# Designing a minibinder against a 20 kDa chaperonin

The target was the chloroplastic 20 kDa chaperonin from Paramecium, or possibly one domain of it.

Target sequence: MQQFKRLVPLMNRVLIKKLEVPTKTQSGILLNSGETKNPAGVVIEAGEGYYDHKGEFVKICVKVGDTVLLPDFGGQKVKVSGQELLIFRDTDLLGILSR

Starting binder: SSQEEVDRAEVERRFDELFDEGFFIIVENELDEEEIDEILDEMMTRMEEILREFFPNGDQREEARELLEIFKRQLRRYRRRVRELRRRSS

Computed backbone of the complex, before any changes:
């Protein structure tokens, strides 16, 4: 049984695993022919939120396991235990695709 | 005044960049609790230096103090969360 230190993102940062978009559906319909305008990702870890300029706490809008729509660029690439992940702020995500 | 509003926005941007950089270091290096505490202390020091760059004469001392205190609350909350999760996970 392995007990690892859980990674805690700072403030409203989120750690995201970018999803690979298939080039073709099971029916043969192409999905964006190898170029994705806005990729999707899965939230691996999420912060708690942030204090706004009035000092009020704004809760993070995503949770671990959410599939989210990412902007075309942005996010900082990071390697954790050999896995490439992205760091985003929840406010920079384009939307929640599924929970 | 609009210059003061620009300066505050720029300070907040610098703080956010500092926080992005701090988290990147924590994640990429898989820092332990003690190492995280050290990074957070360095971030607090850096925030004070940033404020001195923008308000060297203390002409917005109350406003600068409020901004600094908000961001210090972020770091204190984070430190508490890290301790809670690491205690449970250890």
């Amino acid at each position: 049984m392995q007990q690892f230190k859980r990674l805690v993102p700072l403030m409203n940062r989120v750690l995201i695993k970018k999803l690979e978009v298939p080039t073709k559906t099971q029916s043969g319909i192409l999905l964006n022919s190898g170029e994705t305008k806005n990729p999707a990702g899965v939230v691996i870890e999420a912060g708690e939120g942030y204090y706004d300029h009035k000092g009020e706490f704004v809760k993070i809008c995503v949770k671990v396991g959410d599939t989210v729509l990412l902007p075309d660029f942005g996010g900082q690439k990071v390697k954790v235990s050999g896995q490439e992940l992205l760091i985003f702020r929840d406010t920079d995500l384009l939307g929640i695709l599924s929970r | 005044s609009s210059q003061e509003e620009v300066d505050r926005a720029e300070v907040e941007r610098r703080f956010d960049e500092l926080f992005d950089e701090g988290f990147f270091i924590i994640v990429e290096n898989e820092l332990d609790e003690e190492e995280i505490d050290e990074i957070l202390d360095e971030m607090m020091t850096r925030m004070e230096e940033i404020l001195r760059e923008f308000f060297p004469n203390g002409d917005q001392r109350e406003e600068a103090r409020e901004l600094l205190e908000i961001f210090k609350r972020q770091l204190r909350r984070y430190r508490r969360r890290v301790r809670e999760l690491r205690r449970r996970s250890s």

All structures and effects on binding described here were computed, and none was measured.

## The first helix

The first variant put tryptophan in place of the binder's Val27, which rested against the target's Leu7 and Val78. Predicted binding was far down from the starting design, which remained the current lead. The tryptophan reached target residues Leu7, Val8, Pro9, Leu15, Glu45 and Val80, but elsewhere the helix lost packing against the target's Ile87 and Arg89. The large ring probably made room for itself at its neighbours' expense.

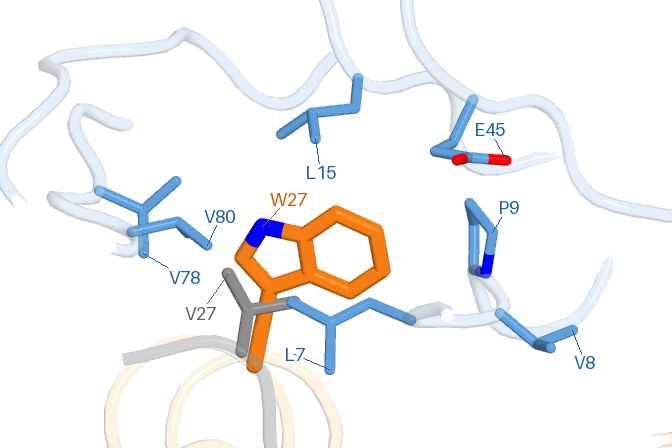
Tryptophan in place of binder Val27 near target Leu7, Val78 and Val80, with the old side chain gray, the new one orange and target residues blue. In every panel, a dashed line is a polar contact in that particular model; the discussion ignores those that don't recur across predictions.

Next came leucine in place of the binder's Asp20, which formed salt bridges with the target's Arg13 and Arg89, and alanine in place of Val82, which had no steady target contact. The computed call was that binding fell sharply. The variant could not be placed on the target with confidence. Removing a negative charge from between two arginines seemed the likelier cause, although neither change was tried alone.

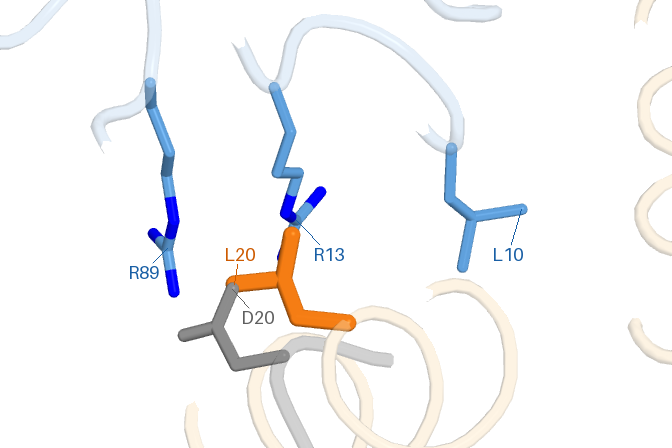
Leucine in place of binder Asp20, overlaid on the earlier pose beside target Leu10, Arg13 and Arg89.

## The third helix and the target's N-terminal loop

The binder then received arginine in place of Tyr78 and asparagine in place of Arg81. The tyrosine lay against the target's Val8, Pro9 and Leu10 and hydrogen-bonded to the Val8 backbone, while Arg81 touched that valine and paired with the target's Glu48. This variant's modelled binding badly underperformed the current lead. No reliable pose emerged, perhaps because ring packing and a salt bridge were given up together.

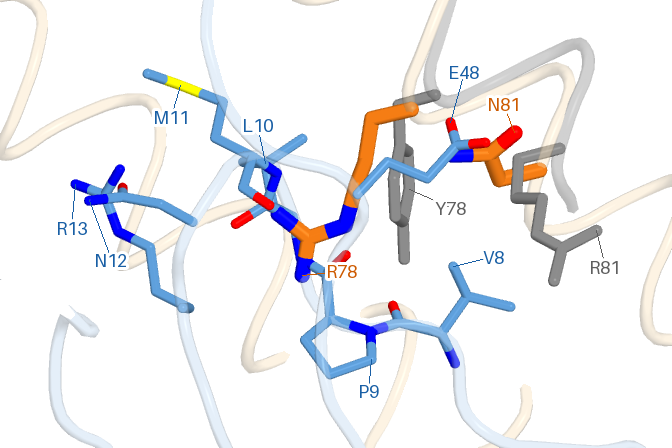
Arginine in place of binder Tyr78 and asparagine in place of Arg81, overlaid on the earlier pose near target Val8, Pro9, Leu10 and Glu48.

Farther along the helix, tryptophan went in place of the binder's Arg86, whose positive charge sat near that of the target's Lys5. With this change, the binder was predicted to grip the target better, and it became the current lead. The tryptophan leaned on the target's Arg6, and the binder's Ser89 gained packing and a backbone hydrogen bond with the same residue. Relief of charge repulsion and a broad ring for the arginine to lie against may both have helped.

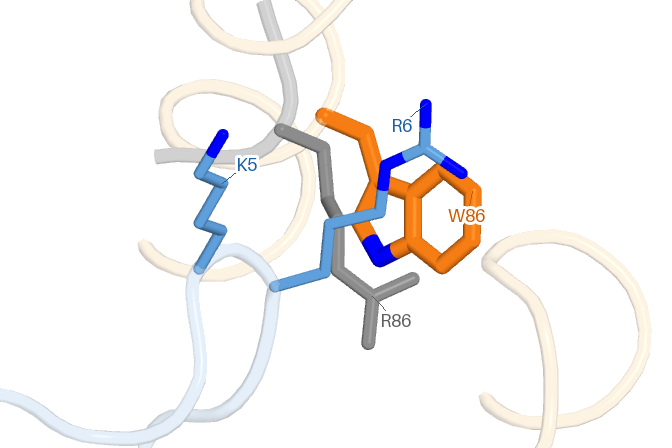
Tryptophan in place of binder Arg86, with target Lys5 and Arg6.

The following variant had isoleucine in place of Glu30, a binder loop residue touching the target's Val80, and phenylalanine in place of Tyr78, the ring against target residues Val8 to Leu10. In predicted binding, the current lead had a large advantage. The model found no dependable arrangement for the pair. Phenylalanine lacks tyrosine's hydrogen-bonding hydroxyl, which may have mattered, but the loop change could equally have been responsible.

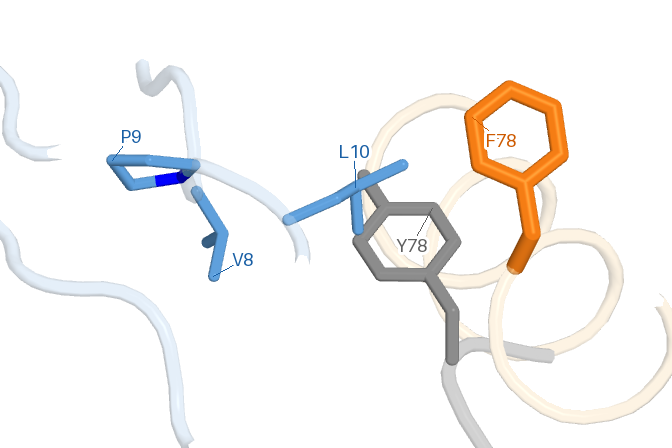
Phenylalanine in place of binder Tyr78, with target Val8, Pro9 and Leu10.

## The hydrophobic centre and its rim

Glutamine in place of the binder's Phe23 was paired with asparagine in place of Gln74. On the target, the phenylalanine touched Leu7, Pro9, Leu10, Arg13 and Ile87, while the original glutamine met Met11, Tyr50 and Tyr51 and bonded to the Tyr51 backbone. Computed binding was flat against the current lead, and neither change was kept.

Asn74 preserved its predecessor's contacts. Gln23 lost the target's Leu7 but hydrogen-bonded to its Leu10 backbone, and the binder's Phe24 came away from the target's Ile87. The new bond may have offset the lost packing.

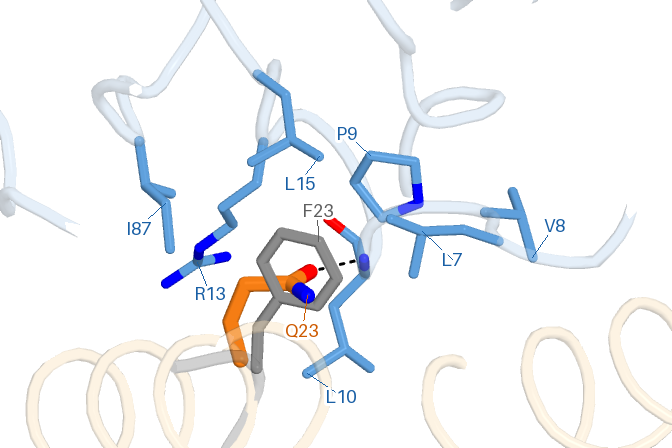
Glutamine in place of binder Phe23, with target Leu7, Pro9, Leu10, Arg13 and Ile87.

Another variant put glycine in place of the binder's Val27, then touching target Leu7, Leu15, Val78 and Val80, and asparagine in place of Tyr78, which covered target Val8 to Leu10. The predicted verdict was a steep drop in binding. Gly27 only grazed the target's Arg6, and Asn78 retained just Leu10. The whole binder shifted, gaining contacts at the target's His53 and Gly55 while losing some at Pro9 and Arg13. Shrinking both side chains probably removed too much support, and glycine may also have loosened the helix.

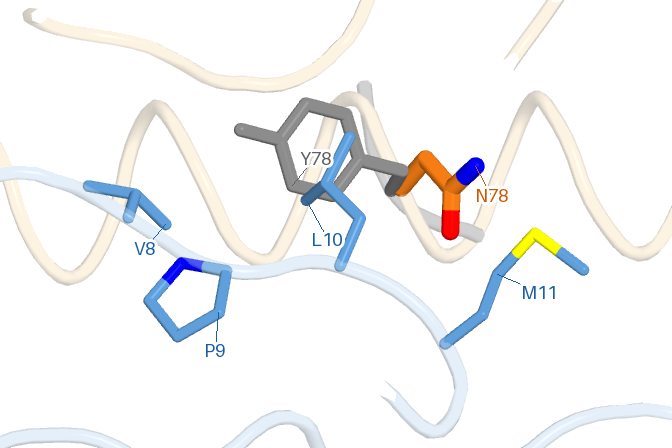
Asparagine in place of binder Tyr78, with target Val8, Pro9, Leu10 and Met11.

Histidine then went in place of the binder's Arg8, which brushed the target's His53, and tyrosine in place of Glu28, which rested on the target's Val78. The variant's computed binding fell far short of the current lead. The histidine made no lasting contact, and the tyrosine scarcely reached Val78. Other binder residues lost packing on target Ile87 and Val80 and a backbone bond to Arg6, suggesting that one or both changes disturbed the wider fit.

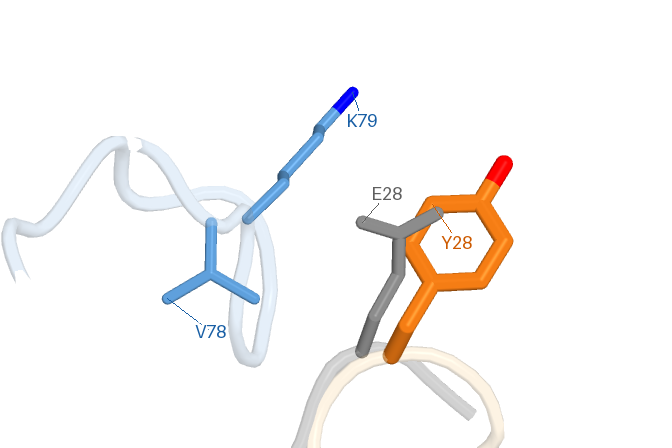
Tyrosine in place of binder Glu28, with target Val78 and Lys79.

Phenylalanine in place of the binder's Met43, which skimmed the target's Leu10, came with arginine in place of Tyr78, the partner of target Val8 to Leu10. With these changes, the binder was expected to grip much worse. It had no trustworthy pose. Both variants carrying Arg78 fared this way, hinting that a flexible, charged side chain suited this nonpolar patch poorly, though each carried a second change.

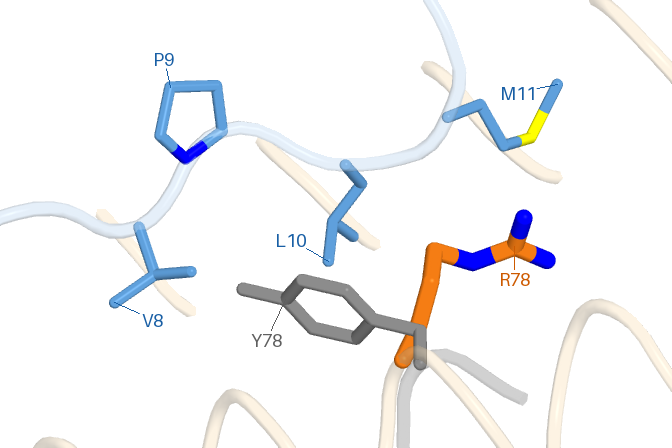
Arginine in place of binder Tyr78, with target Val8, Pro9, Leu10 and Met11.

## The target's arginines and neighbouring strands

The next pair was leucine in place of the binder's Asp16, which formed salt bridges with target Arg13 and Arg89, and tyrosine in place of Phe24, which lay on target Gln76, Val78 and Ile87. Predicted binding was a tie, so the current lead stayed. Tyr24 kept the same partners. Leu16 lost the salt bridges but retained a backbone hydrogen bond with Arg13 and packing against Arg89, suggesting that the charge at this position was dispensable.

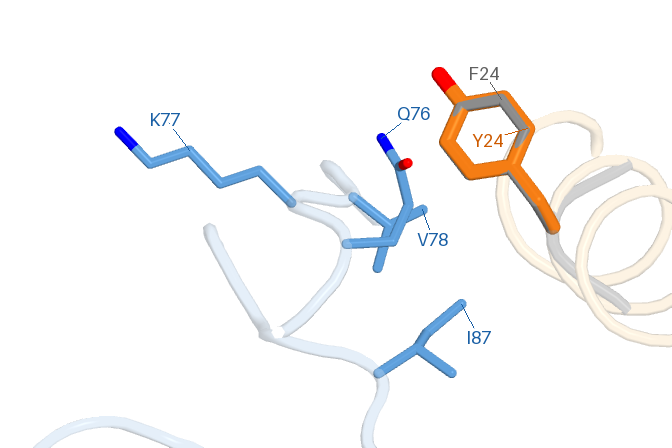
Tyrosine in place of binder Phe24, with target Gln76, Val78 and Ile87.

Aspartate was tried in place of the binder's Ser89, which met the target's Arg6 through packing and a backbone hydrogen bond. Modelled binding was level with the current lead, and the serine was retained. The aspartate kept both interactions and added a salt bridge to Arg6. Near the end of a chain, such a pair may barely repay the cost of drawing its charges away from water.

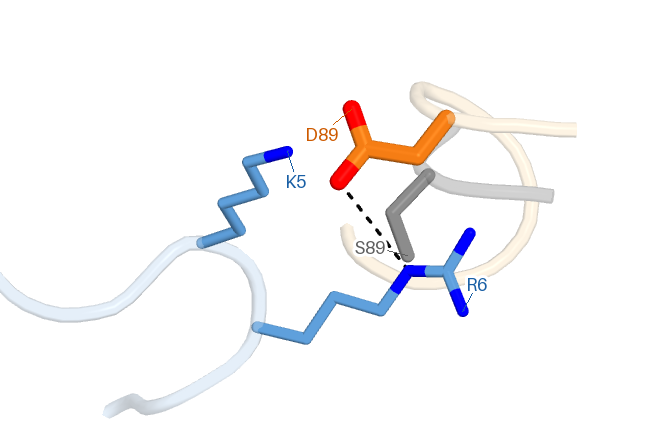
Aspartate in place of binder Ser89, with target Lys5 and Arg6.

Proline in place of the binder's Glu30, which touched target Val80, was combined with arginine in place of Leu75, which only just reached target Leu10. The computed call was that binding was far down. The pose was too uncertain to yield contacts. Proline might have bent the loop unfavorably, or arginine might have upset the packing between helices, but the two effects could not be separated.

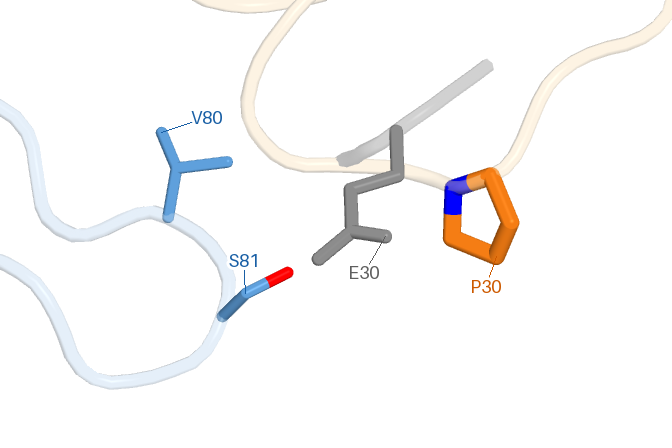
Proline in place of binder Glu30, overlaid on the earlier pose near target Val80 and Ser81.

The binder next took asparagine in place of Asp16, the partner of target Arg13 and Arg89, and alanine in place of Val27, which sat among target Leu7, Leu15, Val78 and Val80. This variant's predicted binding outperformed the current lead, and both changes were carried forward.

Asn16 gave up the salt bridges but hydrogen-bonded to Arg13 and still rested on Arg89, while Ala27 touched only Leu7. Elsewhere, binder Phe23 exchanged target Arg13 for Val8, binder Glu30 bonded to the backbone of target Ser81, and binder Met43 settled against target Leu10. A smaller side chain may have let the helix seat more comfortably, but the gain could be credited only to the pair.

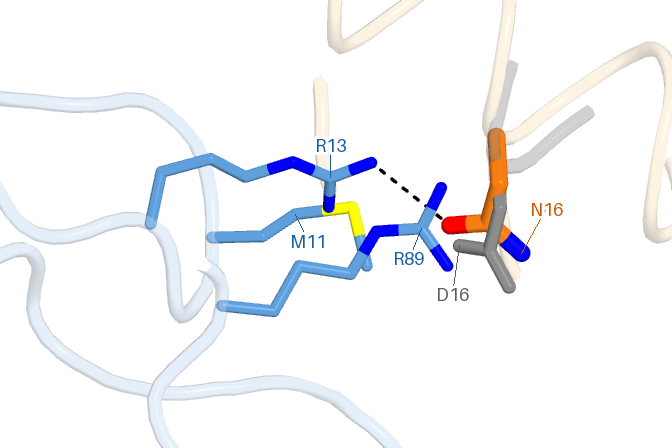
Asparagine in place of binder Asp16, with target Met11, Arg13 and Arg89.

## The edges of the interface

Isoleucine went in place of the binder's Met43, now against the target's Leu10, and methionine in place of Leu75, which grazed the same residue. With these changes, the binder was predicted to grip about as well as before, and they were not adopted. Neither new side chain held a steady target contact, so the methionine's contact with Leu10 had probably contributed little.

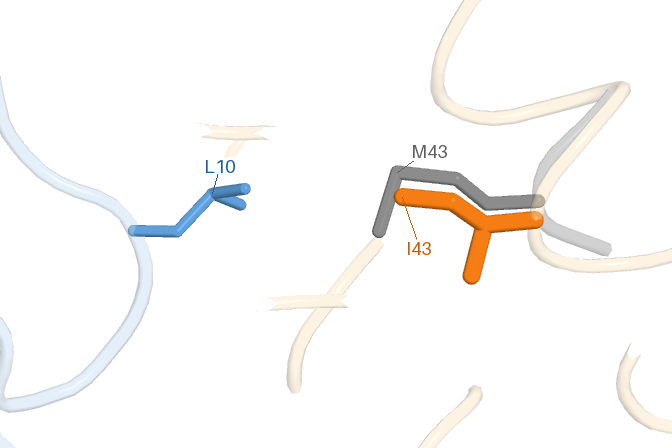
Isoleucine in place of binder Met43, with target Leu10.

Glutamine was then put in place of both the binder's Glu17, which lightly touched target Arg89, and its Leu85, which lay against target Val8. The computed comparison of binding was a draw, leaving the current lead unchanged. Gln17 remained marginal, while Gln85 kept Val8 and added packing and a hydrogen bond to the backbone of the target's Lys5. That gain may have been balanced by the loss of leucine's nonpolar surface.

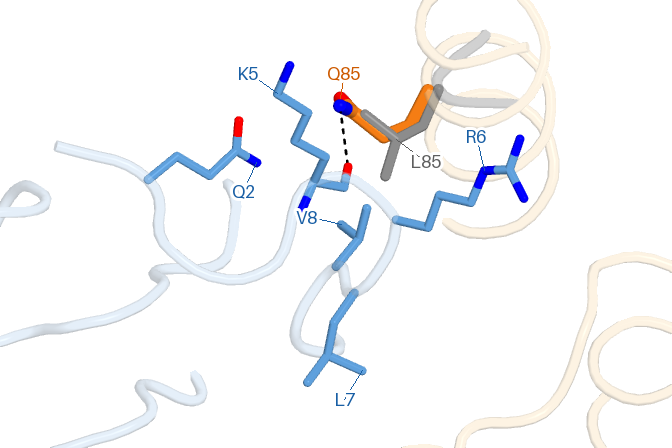
Glutamine in place of binder Leu85, with target Lys5, Arg6 and Val8.

Another variant had glutamine in place of the binder's Ser89, which packed and hydrogen-bonded with the target's Arg6. Expected binding was flat against the current lead, and the change was not kept. Both interactions persisted, as they had with aspartate, suggesting that the backbone mattered more here than the side chain.

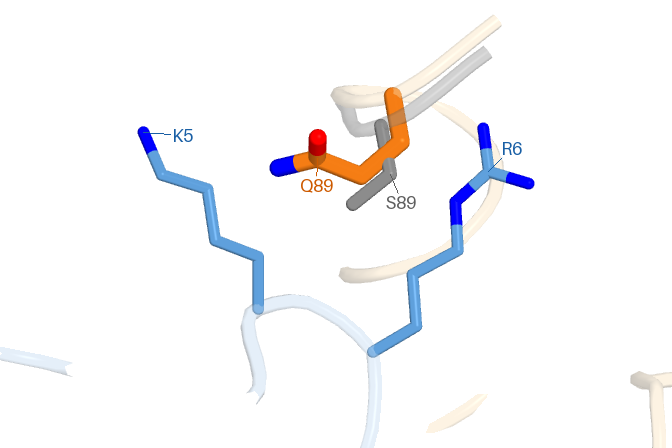
Glutamine in place of binder Ser89, with target Lys5 and Arg6.

On the second helix, arginine went in place of the binder's Glu38, which had no stable contact with the target. The prediction was that binding held about steady, and the current lead stayed. The arginine found no regular partner either, so the charge reversal was probably too remote to matter.

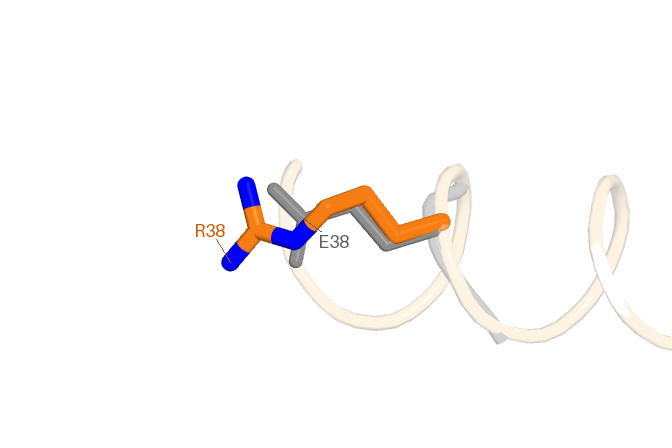
Arginine in place of binder Glu38, with no target residue near enough to draw.

## The interface as a whole

The best design overall had asparagine in place of Asp16, alanine in place of Val27 and tryptophan in place of Arg86. Its interface was modelled with confidence, and it was predicted to bind better than the starting design.

Final binder: SSQEEVDRAEVERRFNELFDEGFFIIAENELDEEEIDEILDEMMTRMEEILREFFPNGDQREEARELLEIFKRQLRRYRRRVRELWRRSS

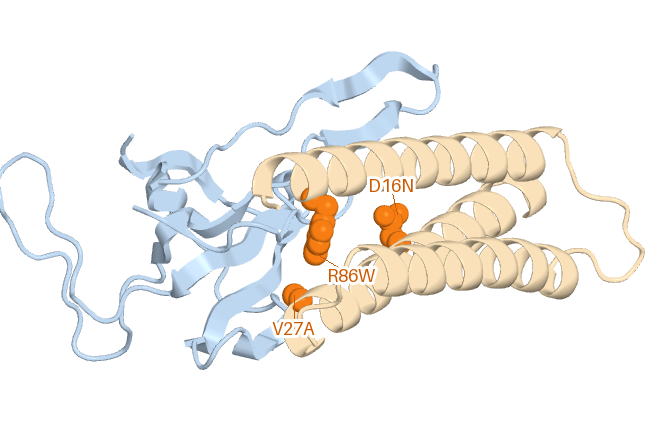
The whole final complex, with the target pale blue, the binder pale orange and the changed side chains Asn16, Ala27 and Trp86 as orange spheres.

The predictions favored a binder that covered the target's nonpolar stretch from Leu7 to Met11, chiefly with the rings of Phe19, Phe23 and Tyr78. Around them, binder Phe24 lay on target Val78 and Ile87, binder Asp20 paired with target Arg13 and Arg89, binder Arg77 and Arg81 paired with target Glu48, and an amide at binder position 74 bonded to the backbone of target Tyr51.

They also favored tryptophan over arginine at binder position 86, beside the target's positive Lys5 and Arg6, and a small alanine at 27 together with a neutral asparagine at 16. Glutamine at 23 and tyrosine at 24 were tolerated, while extra polar contacts at 85 and 89 brought no evident predicted gain.

The clearest thing to avoid was a side chain as bulky as tryptophan at binder position 27. The predictions also favored leaving the binder's Tyr78, Asp20, Glu28 and Glu30 alone. Every variant that replaced one of them was computed to bind far worse, although each carried a second change that may have shared the blame.